# Nanobody replacements against a universal stress protein

The target is a universal stress protein from Thermodesulforhabdus norvegica.

Target sequence: MEDRILAVINGKELLRETLVRACEFAARTSAAVLVLVVLQEDSDCLLESEIRSRIEPLIDEQRLNGINVEYFIVWGDVRREVIRFIVEHNVNSVVWPFVENEEILSAAVQVQRVTGCRVEFVRSRMKQ

Starting nanobody, numbered sequentially along the chain: EVQLVESGGGLVQAGGSLRLSCVASGISLGSEMLAWYRQPPGNERDWVATIAFGGTVYADSVKGRFTVSRDNAKNTLYLQMNSLEPEDTATYYCWDVDNEIWGQGTLVTVSS

Every structure and outcome here is a computed prediction, not a laboratory measurement.

## A52V and V97I

Q: The binder's A52, in CDR2, rests against target V87, while V97, in CDR3, only grazes target R79, I83 and V114. What happens when both grow?

A: Predicted affinity is higher, and this mutant becomes the baseline. V52 stays on V87, while I97 packs against V114 and hydrogen-bonds through its backbone to R79. Larger aliphatic side chains probably fill these hydrophobic spots better, though neither replacement is tested alone.

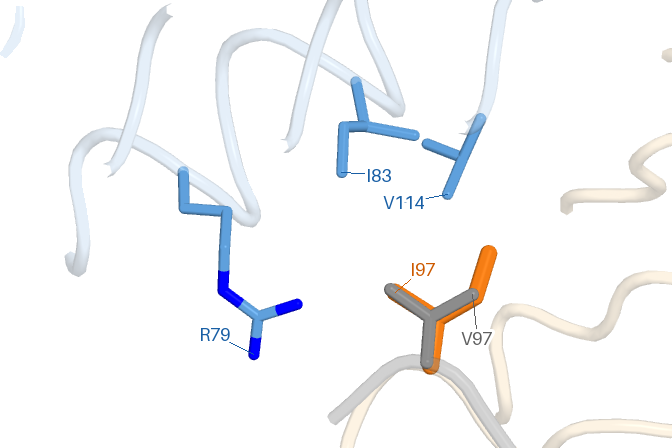
V97I beside target R79, I83 and V114, with the old side chain gray, the new one orange and target residues blue. Here and below, any dashes link polar atoms that lie close in one sampled model; the text counts only contacts that most of the models share.

## V52T and G55Q

Q: In CDR2, V52 sits on target V87, which G55 just brushes. How do polar replacements fare?

A: Computed binding goes down. T52 keeps V87 and hydrogen-bonds to target E88, Q55 leans on E88, and the binder's F53 reaches target R84. The added contacts may not repay a less hydrophobic partner for V87, but losing the flexible glycine could also matter.

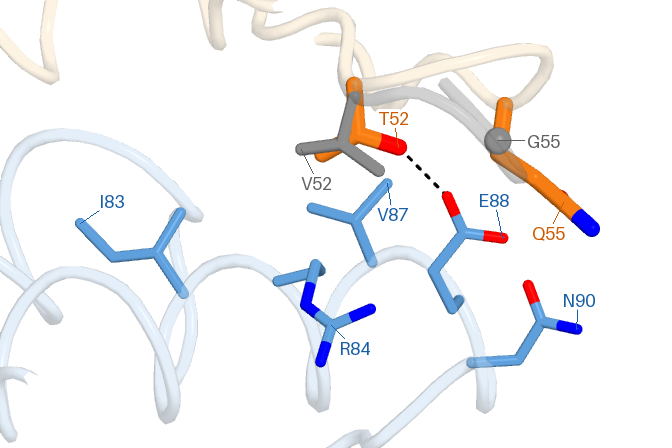
V52T and G55Q with target I83, R84, V87, E88 and N90.

## T50L and G54N

Q: CDR2's T50 hydrogen-bonds to the backbone of target V114, and the backbone of G54 bonds to target E88. What do leucine and asparagine do here?

A: The predicted effect is strongly negative, and no reliable complex emerges. Leucine is bulkier and lacks threonine's hydroxyl, which is a plausible cause, although G54N may contribute.

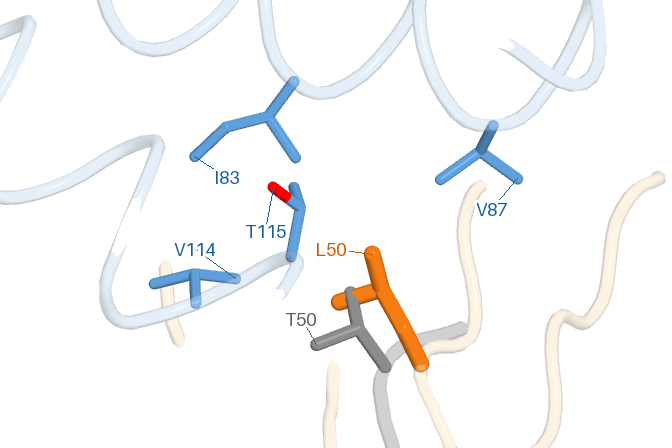
T50L with target I83, V87, V114 and T115.

## T56I

Q: T56, in CDR2, makes only glancing contact with target V87. Does isoleucine change anything?

A: Predicted affinity is about the same, so the baseline stays. I56 is just as marginal a neighbor of V87, and its hydrophobicity probably has little to act on.

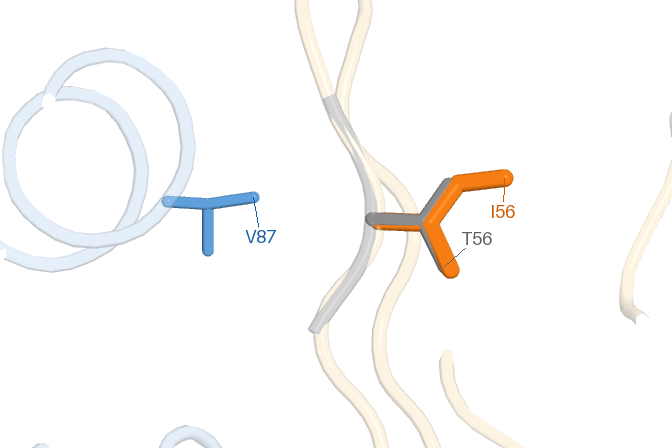
T56I near target V87.

## D98Y

Q: CDR3's D98 forms a salt bridge with target R80. What comes of trading the charge for an aromatic ring?

A: Predicted affinity is lower. Y98 lies against target D77, R79 and R80 and bonds through its backbone to R79, but the salt bridge disappears, as does the binder's I97 hydrogen bond. This arginine-rich patch seems to prefer a carboxylate to extra packing.

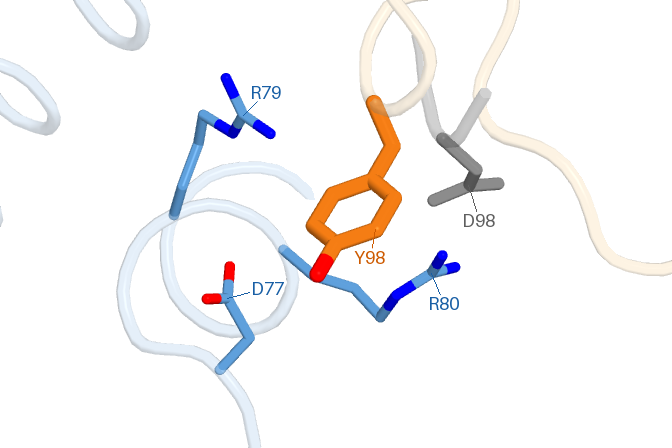
D98Y with target D77, R79 and R80.

## M33E, T50W, I97W and D98Y

Q: CDR1's M33 covers target R80, I83 and R84. T50 bonds to target V114, I97 contacts target R79 and V114, and D98 pairs with R80. What if all four change?

A: Computed binding goes down sharply, leaving no trustworthy pose. D98Y is already unfavorable alone. The tryptophans may crowd the interface, and glutamate may suit I83 poorly, but their shares cannot be separated.

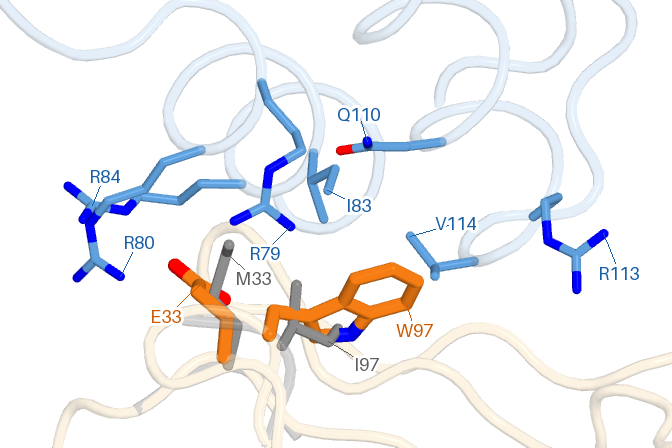
I97W and M33E laid onto the baseline pose, with target R79, R80, I83, R84, Q110, R113 and V114.

## M33F, V52T, G54D and V57R

Q: M33 lies on target R80, I83 and R84, V52 on target V87, and G54 bonds to target E88. CDR2's V57 skims target V87, V114 and T115. How does this combination fare?

A: The predicted effect is neutral, and the baseline stands. F33 and T52 keep the old partners. R57 packs on target I86 and T115 and bonds to the backbones of target V91 and T115, while the binder's E32 gains salt bridges with R80 and R84. However, D54 puts a negative charge near E88, and I97 loses its hydrogen bond. Gains and losses may cancel.

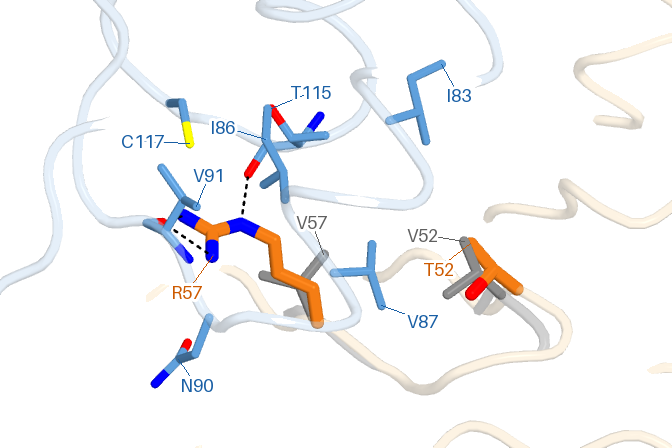
V57R and V52T with target I83, I86, V87, N90, V91, T115 and C117.

## S31T

Q: S31, in CDR1, has no consistent contact with the target. What does an added methyl group do?

A: Computed binding holds level, and the replacement is not kept. T31 only brushes target R80, probably too lightly to matter.

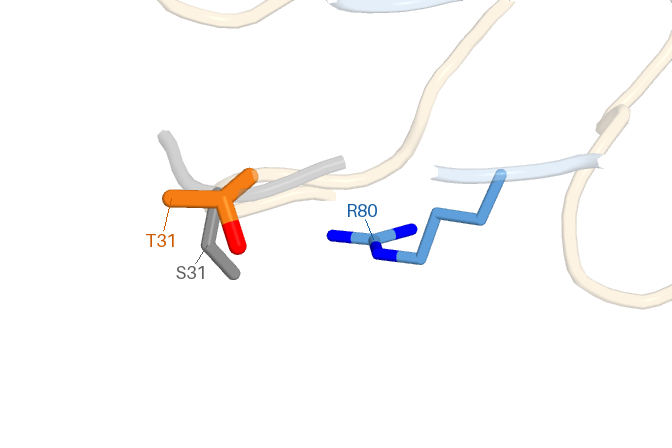
S31T near target R80.

## S31N and I97P

Q: S31 has no regular partner, whereas I97 packs on target V114 and bonds through its backbone to target R79. What follows from asparagine and proline?

A: Predicted affinity is much lower, with no dependable binding pose. Proline is the likelier culprit, since it restricts the loop and has no backbone NH to donate, but S31N is not tested separately.

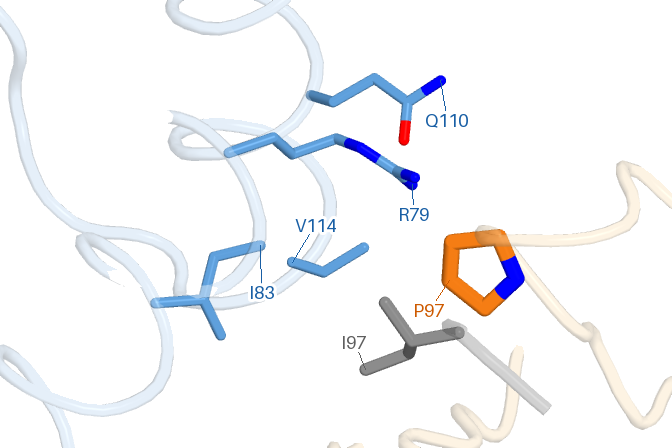
I97P with target R79, I83, Q110 and V114.

## V57R

Q: V57 sits at the fringe of target V87, V114 and T115. What does arginine do here on its own?

A: Computed binding goes up, and R57 joins the baseline. It lies along target I86, V87 and T115 and hydrogen-bonds to the backbones of target V91 and T115. Its long chain and guanidinium tip apparently reach groups that valine cannot, outweighing a lost salt bridge between the binder's E100 and target R79.

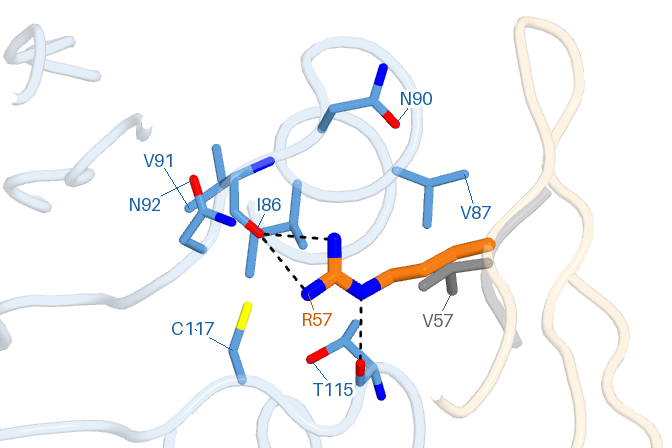
V57R with target I86, V87, N90, V91, N92, T115 and C117.

## G54R

Q: G54 bonds through its backbone to target E88. How does a positive side chain fare near that acid?

A: Predicted affinity is essentially unchanged, so the baseline keeps glycine. R54 retains the bond, and both it and the binder's V52 pack on E88. No salt bridge appears, which may explain why the opposite charge brings no clear gain.

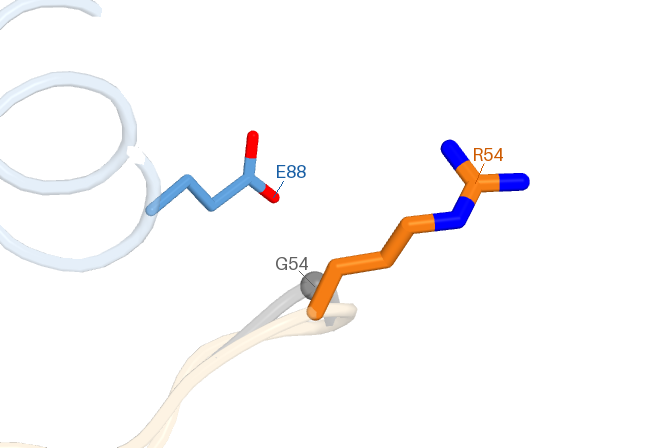
G54R beside target E88.

## R57Y and D98Y

Q: R57 contacts target I86 and V87 and bonds to the backbones of target V91 and T115, while D98 pairs with target R80. What if both become tyrosine?

A: The predicted effect is heavily negative, and the nanobody finds no convincing placement. Both arginine at 57 and aspartate at 98 are favored in single mutants, so removing them together probably weakens two anchors at once.

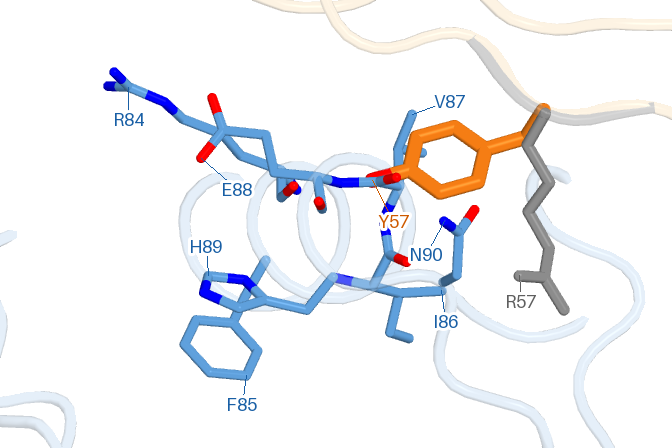
R57Y laid onto the baseline pose, with target R84, F85, I86, V87, E88, H89 and N90.

## I97F

Q: I97 rests on target V114, with its backbone bonded to target R79. How does phenylalanine compare?

A: Computed binding goes down. F97 spreads over target R79, R80, I83 and V114, the binder's T50 packs on V114, and its E100 regains the salt bridge with R79. Yet position 97 loses its backbone bond, and so does the binder's S31, which in this baseline bonds to R80. The ring may shift the loops enough to cancel the benefit of wider contact.

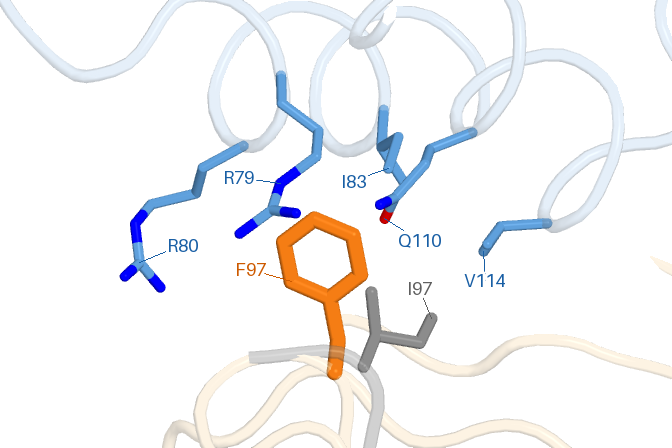
I97F with target R79, R80, I83, Q110 and V114.

## T50L, G55S, I97L and D98P

Q: T50 bonds to target V114, G55 grazes target V87 and E88, I97 contacts target R79 and V114, and D98 pairs with target R80. What do these replacements do together?

A: Predicted affinity is far lower, and no credible pose results. The mutant gives up the hydroxyl at 50 and the charge at 98, and proline constrains CDR3. Any of these could contribute, so little can be concluded about G55S or I97L.

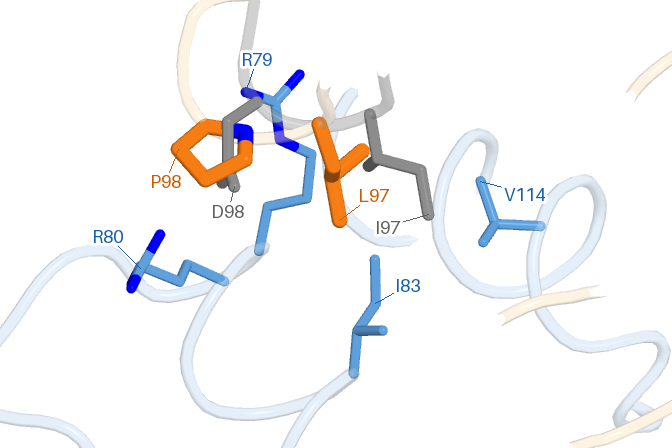
I97L and D98P with target R79, R80, I83 and V114.

## V52S

Q: V52 packs against target R84 and V87. What is the effect of a small, polar serine?

A: The predicted effect is negative. S52 hardly reaches V87, the binder's R57 loses its packing there, and its S31 loses the bond to target R80. A new salt bridge from binder E32 to R84 does not compensate. This suggests that V87 needs hydrophobic cover from position 52.

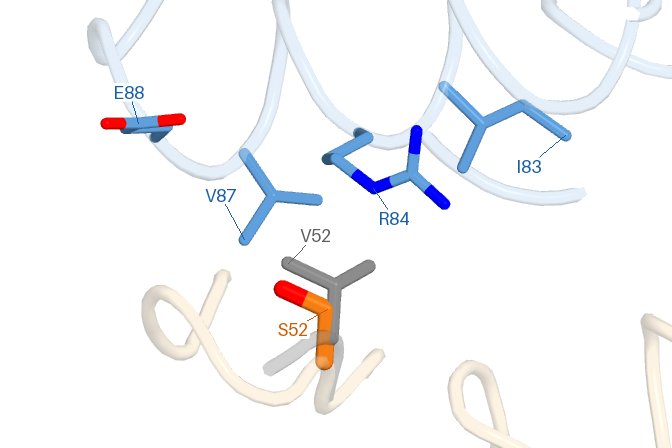
V52S with target I83, R84, V87 and E88.

## E100R

Q: CDR3's E100 now only skims target R79 and Q110. What does reversing its charge do?

A: Computed binding stays about where it was, and the baseline is retained. R100 hydrogen-bonds to Q110 but sits near the likewise positive R79, so attraction and repulsion may balance.

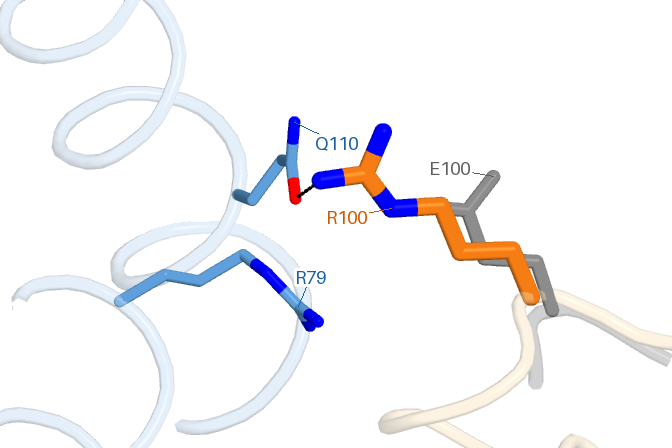
E100R with target R79 and Q110.

## E32Q, M33L, G54R and E100R

Q: CDR1's E32 has no lasting target contact, M33 packs on target R80 and I83, G54 bonds to target E88, and E100 skims target R79 and Q110. How does this set fare?

A: Predicted affinity is higher, and all four replacements enter the baseline. Q32 still has no steady partner, and L33 keeps methionine's contacts. R54 keeps the backbone bond and, with the binder's V52, packs on E88, while R100 lies near R79. Each arginine is neutral alone, so the gain may come from CDR1 or from the combination. The contacts do not explain it.

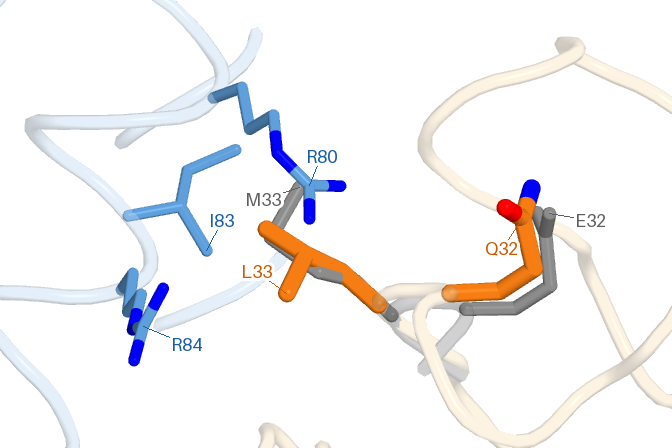
M33L and E32Q with target R80, I83 and R84.

## S31K and T50S

Q: S31 bonds through its backbone to target R80, and T50 bonds to the backbone of target V114. What happens with lysine and serine?

A: Computed binding goes down, and the baseline stays. Both hydrogen bonds survive, so the contacts offer no clear reason. Lysine may be unwelcome near R80, or threonine's methyl group may help position 50 fit.

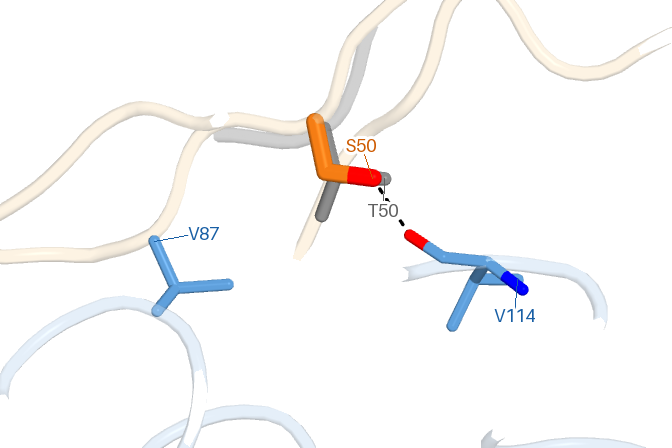
T50S with target V87 and V114.

## The resulting design

The best design carries E32Q, M33L, A52V, G54R, V57R, V97I and E100R. Its modelled interface is confident, and its predicted affinity is much higher than that of the starting nanobody.

Final sequence: EVQLVESGGGLVQAGGSLRLSCVASGISLGSQLLAWYRQPPGNERDWVATIVFRGTRYADSVKGRFTVSRDNAKNTLYLQMNSLEPEDTATYYCWDIDNRIWGQGTLVTVSS

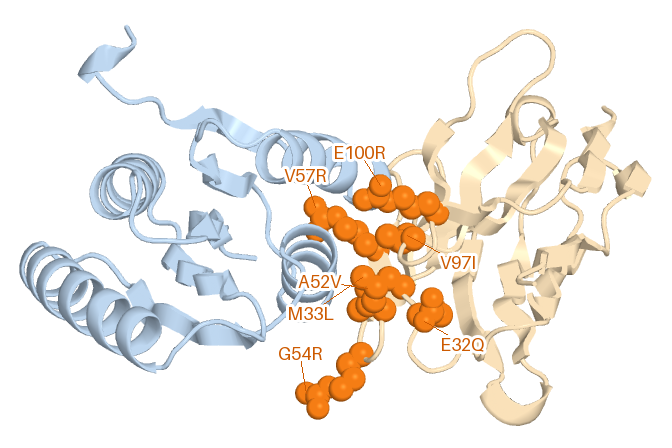
The whole final complex, with the target pale blue, the binder pale orange and the side chains that differ from the start as orange spheres.

## What this target wants

The predictions favor moderately sized hydrophobic side chains over the target's I83, V87 and V114. The binder supplies valine at 52, isoleucine at 97, and leucine or methionine at 33.

Around these, they favor well-placed polar groups: arginine at binder position 57 for the backbones of target V91 and T115, and aspartate at 98 for target R80. The binder's T50 and framework W47 bond to the backbone of target V114, and framework Y37 to that of target R113. Y37 and W47 are never varied, and T50 only alongside other positions, but every mutant that replaces T50 has lower predicted affinity.

Binder positions 54, 56 and 100 tolerate the single replacements tried, as does 31 with threonine. The predictions argue against serine at 52, phenylalanine at 97 and tyrosine at 98. Less certainly, they also disfavor bulky residues at 50 and proline at 97 or 98. Extra contact appears to be a poor trade when it costs a salt bridge at target R80 or backbone hydrogen bonds near it.